# Fitting a minibinder to an HK97 gp10 family phage protein

How can one small protein satisfy exposed backbone, oily side chains and charged groups all at once? That is the problem posed by this site on an HK97 gp10 family phage protein from Mycobacteriales, where a strand edge lies beside helices bearing both hydrophobic and charged residues.

Target, possibly a single domain: MASVTITVDSAQVRKMLEIAPERVRTRLNRVLNIVAVETQREMRIKAQVGVSGDLRQSIKQEVTGTTAIIGPTAKYAEAVENGSRPHWTSVKPDTSLYKWAKAKGISPYAVQRSIAYKGTKAHPFVAPTVTLMEPRIQRRFDTEIDKLTEELMNG

Starting minibinder: DDRRLYYRLDLEEDGTLFRQFIRLGDRLITALARRRLADADSLTITWTRETRSDREVVLTATIRARTDGDDIDLTIRYRARRDPPV

Here is the predicted structure of the unmutated complex.
Amino acid sequence: MASVTITVDSAQVRKMLEIAPERVRTRLNRVLNIVAVETQREMRIKAQVGVSGDLRQSIKQEVTGTTAIIGPTAKYAEAVENGSRPHWTSVKPDTSLYKWAKAKGISPYAVQRSIAYKGTKAHPFVAPTVTLMEPRIQRRFDTEIDKLTEELMNG
Amino acid sequence: DDRRLYYRLDLEEDGTLFRQFIRLGDRLITALARRRLADADSLTITWTRETRSDREVVLTATIRARTDGDDIDLTIRYRARRDPPV
């Protein structure tokens, strides 16, 4: 047994634990804002393959309270992510399909025919982003609370 | 029927706040026990859940630790709320 006695103030520990929920909430909310921006960035990167510039630009992040939502605002995003069954589409110049085809150097008519016969192929960008980001986000939360714990122990 | 496609994180609904608070408490008590005499005795954390409504749960942690100098007995309540589905 050591010859030196170290006394711990249990009342101080009790006080720290009583205020900790708000401290934890504040620190995690800071991290939430950071990871929302990082998730948006990663989602845009994964959306560079096989999706339009309009869709990529529609990828937004929003943090309200303790909630973060990251994703595209374009309604056709689900069809890009998951694909679609064969169906008839418009190729008028003001359509997303026409603009996409022009940006890729592909005939809008050929794309229309392909969709009518085969539907659309999936080009996932949300699901791979979630797979990539989920462990990083949890590590950032863990790391930040580890820092808070050290601060409380030392202050 | 257009589904919104998004990734959603909610610190309360996902249980992140509750988990991290438990982790912090466990680490604080463990660290203080290590600073005391080498024969620190025990740590017990008991969690209970009280459902207040479809969208509100109260989580209670009872933290008990025995040390040479003091017993620590602390109750911490955490209210988790979930927004309605869209």

All structures and binding outcomes here are computational estimates, and none has been measured. Each round mutates the current lead, the best binder so far.

## Round 1

Problem: Say whether D73G/Y78R, in the binder's fourth strand, raises predicted binding.

Solution: It doesn't; predicted binding is essentially flat. Neither original residue holds a steady target contact. G73 makes none either, and R78 only grazes target V13 and L17. The starting design remains the lead.

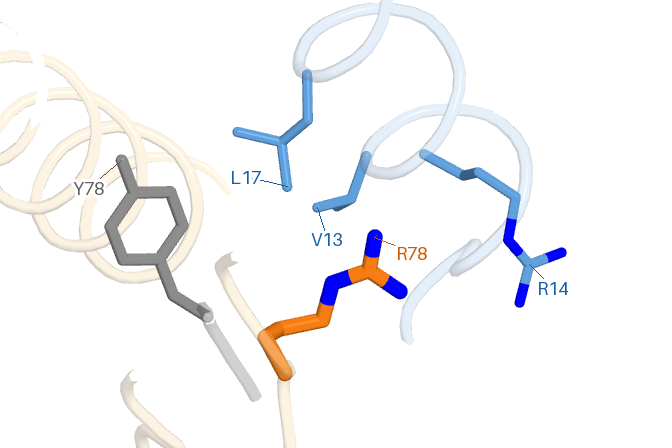
Y78R near target V13, R14 and L17, with the old binder overlaid on the new pose (old side chain gray, new orange, target blue). The close-ups each come from a single predicted structure, whose polar contacts are dashed; some don't hold up in repeat predictions, and the text doesn't count them.

## Round 2

Problem: Assess whether R27Q/L28E, in the binder's first helix, damages predicted binding.

Solution: It does; predicted binding suffers badly. In the lead, binder R27 forms a salt bridge with target D146, and binder L28 rests against target T149, L152 and M153. The variant cannot be placed reliably. Losing the charge pair and putting a carboxylate on an oily patch are both plausible causes.

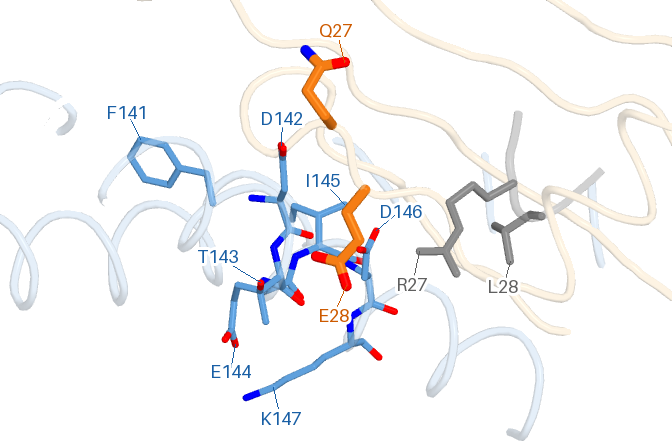
R27Q/L28E overlaid on the lead's pose, near target D142, I145 and D146.

## Round 3

Problem: Is predicted binding worse or better with Y7P/R23Y, in the first strand and first helix?

Solution: Far worse, with no dependable model of the complex. Binder Y7 lies against target T39, V130 and I137 and hydrogen bonds to I70, backbone to backbone. Binder R23 forms salt bridges with target D142 and D146. Proline lacks a backbone NH and tyrosine lacks a positive charge, so either could be responsible.

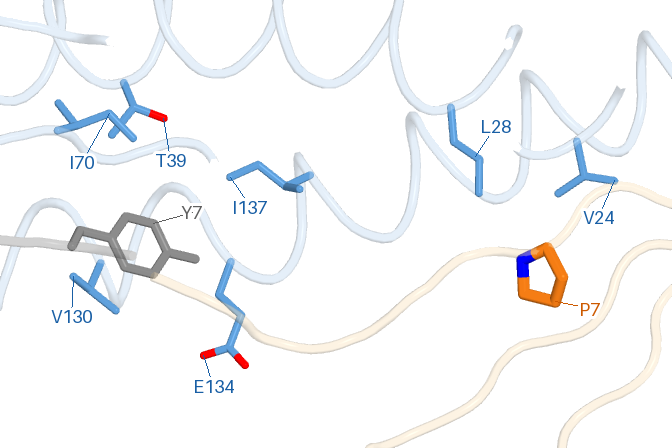
Y7P overlaid on the lead's pose, near target T39, I70, V130 and I137.

## Round 4

Problem: Predicted gain, loss or no change from Y7M/Q20V, in the same strand and helix?

Solution: A large predicted loss, and the binder's placement is uncertain. Methionine can preserve backbone pairing but lacks the broad ring of Y7. Binder Q20 touches target L28 and I145 and hydrogen bonds to D142, a bond valine's side chain cannot make. The two effects cannot be separated.

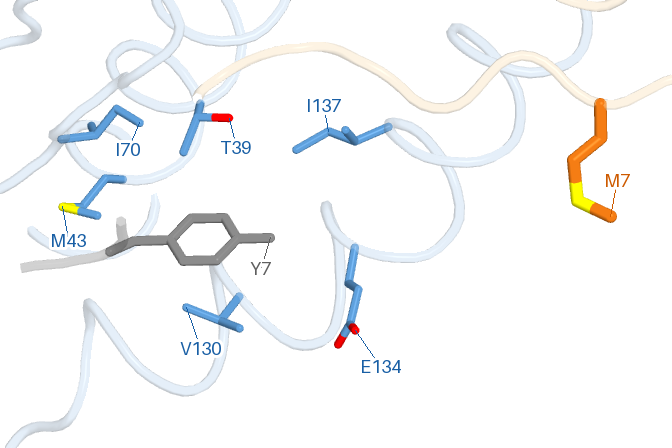
Y7M overlaid on the lead's pose, near target T39, M43, V130 and I137.

## Round 5

Problem: Say whether Y7P alone raises predicted binding.

Solution: It doesn't; it lowers it sharply, leaving no trustworthy pose. Y7P is therefore damaging even without R23Y. Proline probably disrupts pairing with target I70 while removing the ring that covers T39, V130 and I137.

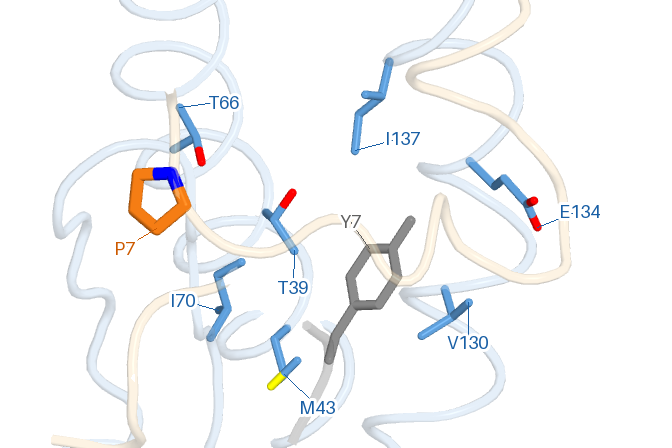
Y7P overlaid on the lead's pose, near target T39, I70 and V130.

## Round 6

Problem: Assess whether L11R/L37M, in a loop and the first helix, damages predicted binding.

Solution: It does; predicted binding falls steeply, and no reliable arrangement emerges. Binder L11 nestles among target L28, L32, T66 and F141, whereas binder L37 has no lasting target contact. Burying arginine's charge is the likelier cause, though it is not tested alone.

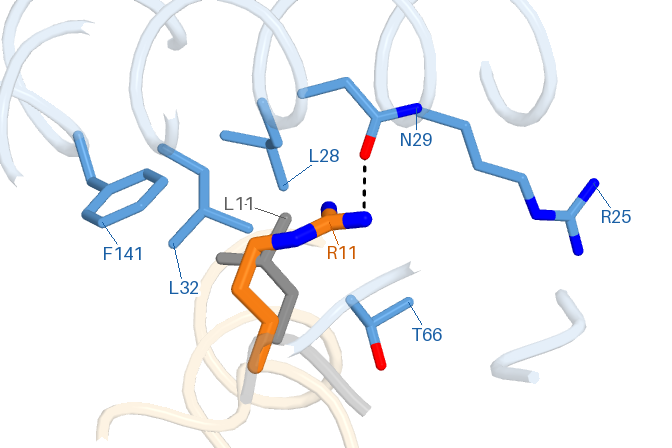
L11R near target L28, L32, T66 and F141.

## Round 7

Problem: Is predicted binding worse or better with D2Y, near the binder's N-terminus?

Solution: Neither; it is about unchanged. This loop position makes no steady target contact as aspartate or tyrosine, so the ring apparently has nothing to grip. The starting design still leads.

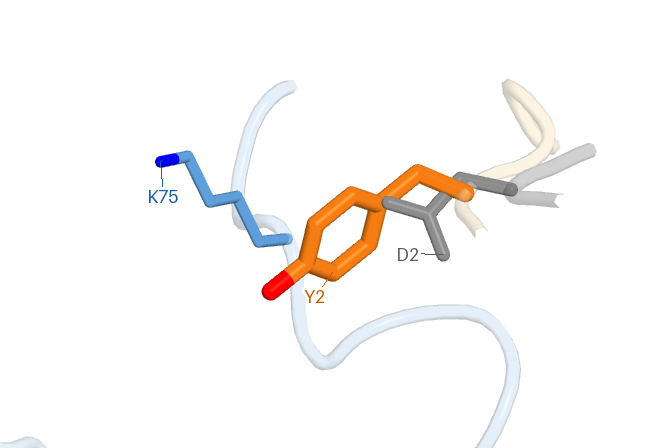
D2Y near target K75.

## Round 8

Problem: Predicted gain, loss or no change from Q20E/R82W, in the first helix and fourth strand?

Solution: A predicted gain, and this variant becomes the current lead. Binder E20 keeps glutamine's contacts with target L28 and I145 and adds F141. Binder R23 now touches target I145, binder I29 reaches target V13, and binder D10 hydrogen bonds to target T66. Position 82 has no steady contact before or after.

Better packing may explain the gain, but E20 also trades a hydrogen bond to target D142 for a close approach of like charges. Neither mutation can take the credit alone.

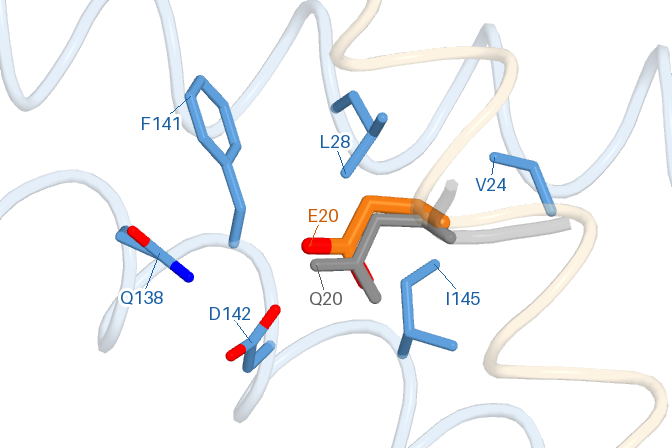
Q20E near target L28, F141, D142 and I145.

## Round 9

Problem: Say whether L9F/L24P, in the first strand and first helix, raises predicted binding.

Solution: It doesn't; it lowers it greatly, and the complex cannot be modelled with confidence. Binder L9 touches target L32 and pairs with the backbone of A68. Binder L24 sits against target I145, L148, T149 and L152. Proline may break the helix, phenylalanine may crowd the strand, or both.

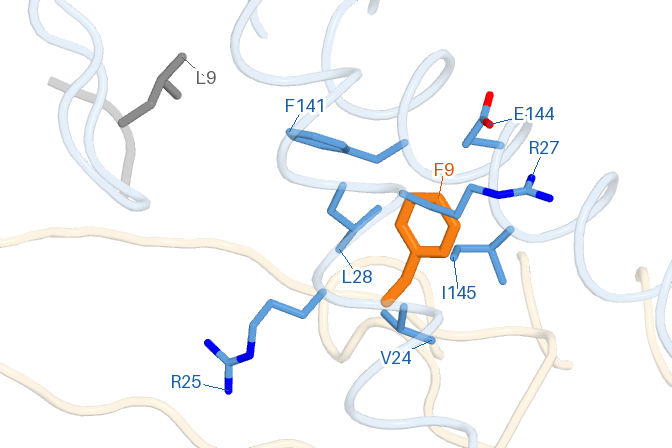
L9F overlaid on the lead's pose, near target V24, L28 and F141.

## Round 10

Problem: Assess whether R77K, in the fourth strand, damages predicted binding.

Solution: It doesn't; predicted binding is stable. Binder R77 has no steady contact, while K77 touches target D9 and forms hydrogen bonds to it involving backbone. These bring no evident benefit, and the lead keeps arginine.

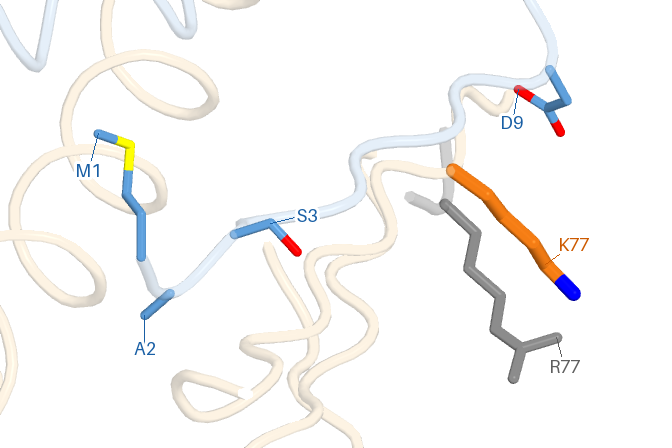
R77K with target M1, A2, S3 and D9.

## Round 11

Problem: Is predicted binding worse or better with A31I, in the first helix?

Solution: Worse, so the lead keeps alanine. Both residues touch target M153. Binder R35 gains a hydrogen bond to target N154, but distant contacts disappear, including binder L11 with target N29 and binder R3 with target T73. The branched side chain may nudge the helix, though the contacts give no clear explanation.

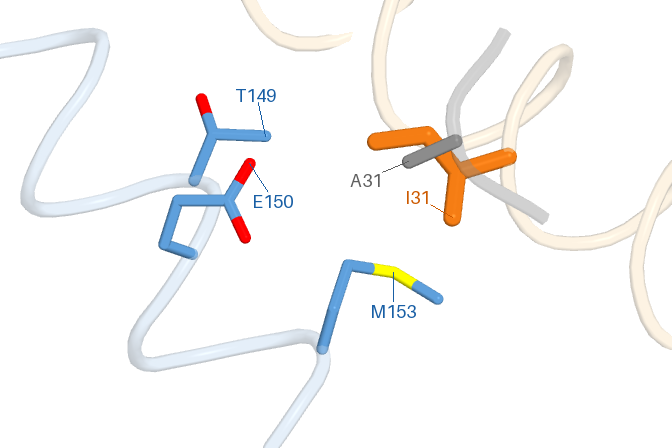
A31I near target T149, E150 and M153.

## Round 12

Problem: Predicted gain, loss or no change from L24F, in the same helix?

Solution: A predicted loss. Binder F24 retains leucine's partners, target I145, L148, T149 and L152, and also reaches A20 and V24. However, binder R23 loses target I145, and binder L11 loses target N29. The larger ring probably unsettles the surrounding fit, so L24 stays.

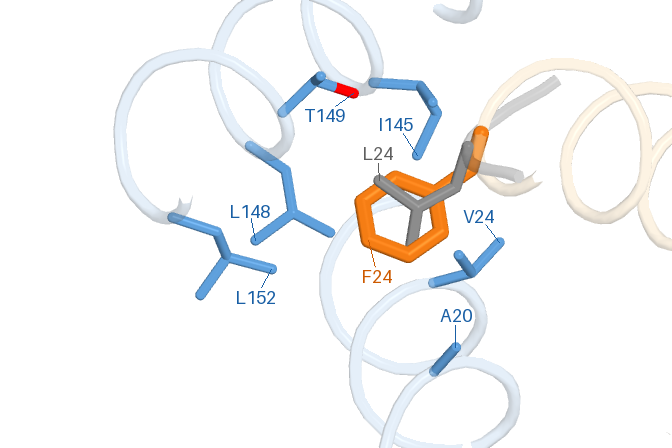
L24F among target A20, V24, I145, L148, T149 and L152.

## Round 13

Problem: Say whether L5F/R36F, in the N-terminal loop and first helix, raises predicted binding.

Solution: It doesn't; it lowers it substantially. Binder L5 contacts target P72, A77, E81, F125 and V126, and F5 exchanges F125 for E78. Position 36 goes from brushing target Q12 to brushing I6. The pose shifts, and despite new contacts elsewhere, binder E20 leaves target F141 and D142. Extra bulk at position 5 may be responsible, but R36F could contribute.

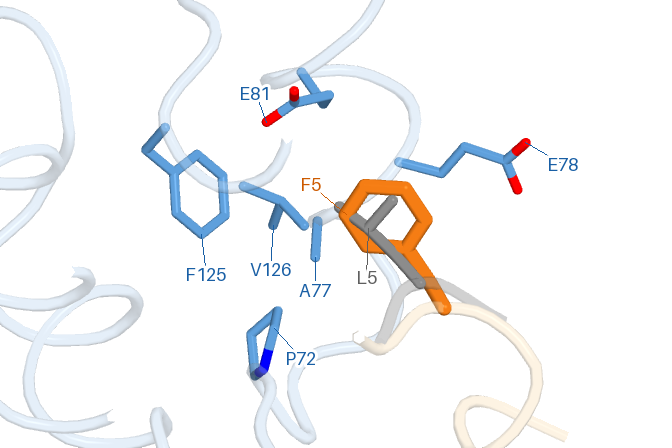
L5F near target P72, A77, E78, E81, F125 and V126.

## Round 14

Problem: Assess whether F21M, in the first helix, damages predicted binding.

Solution: It doesn't; predicted binding improves, making this the current lead. Binder F21 touches only target P21, whereas M21 also reaches V4, I6, A20 and V24. Binder F18 gains target V4 too. Flexible methionine seems to follow this hydrophobic surface better than a rigid ring, outweighing the loss of contacts from binder R3 to target T73 and binder D10 to target T66.

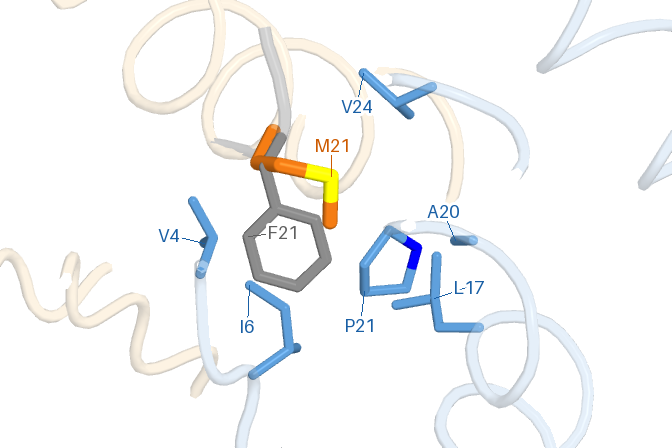
F21M among target V4, I6, A20, P21 and V24.

## Round 15

Problem: Is predicted binding worse or better with D2I/R79H, in the N-terminal loop and fourth strand?

Solution: Neither; it is roughly unchanged, and the lead stands. Position 2 still has no steady contact. Binder H79, like R79, touches target T7 and pairs with its backbone, an interaction that presumably depends little on which of these side chains is present.

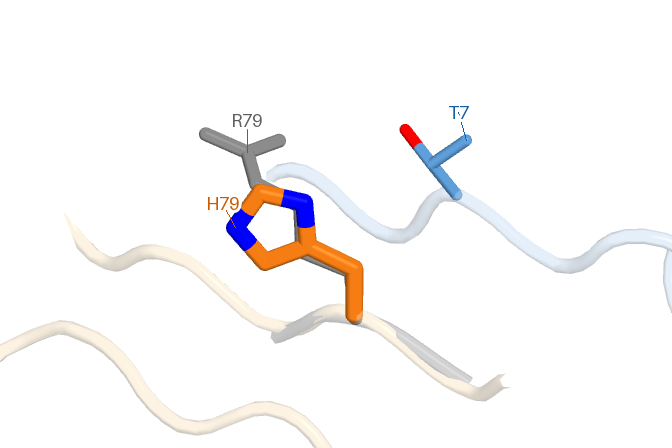
R79H beside target T7.

## The resulting design

The best design carries Q20E/F21M/R82W. Its interface is modelled with confidence, and its predicted binding is far better than that of the starting design.

Final sequence: DDRRLYYRLDLEEDGTLFREMIRLGDRLITALARRRLADADSLTITWTRETRSDREVVLTATIRARTDGDDIDLTIRYRARWDPPV

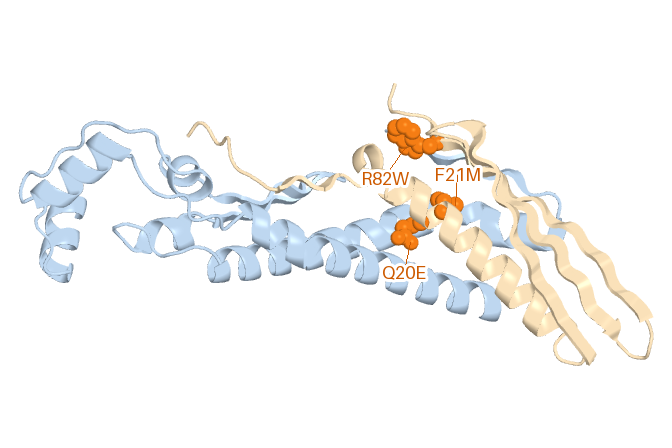
The final complex, with the target pale blue, the binder pale orange and side chains that differ from the start as orange spheres.

## What this target wants

The predictions favor a binder that pairs with the target's strands and lays a helix across its hydrophobic surface. Binder Y7, L9 and L11 bond to the backbone of target I70, A68 and T66. In the final model, the binder's fourth strand also pairs along target S3 to D9.

Among binder side chains, the favored pattern is tyrosine at 7, leucine at 5, 9, 11, 24 and 28, small alanine at 31 and flexible methionine at 21. Arginines at 23 and 27 complement the acidic patch of target D142 and D146. Evidence is most direct at binder positions 7, 21, 24 and 31, which are each mutated alone. E20 and W82 are supported only as a pair, while positions 2, 73 and 77 to 79 tolerate the substitutions tried.

The predictions argue against proline in the pairing strand and extra bulk at 24 or 31. Less certainly, they disfavor proline in the contact helix, charge at 11 or 28 and loss of the helix's salt bridges. Added contacts appear to help only when the rest of the interface still fits.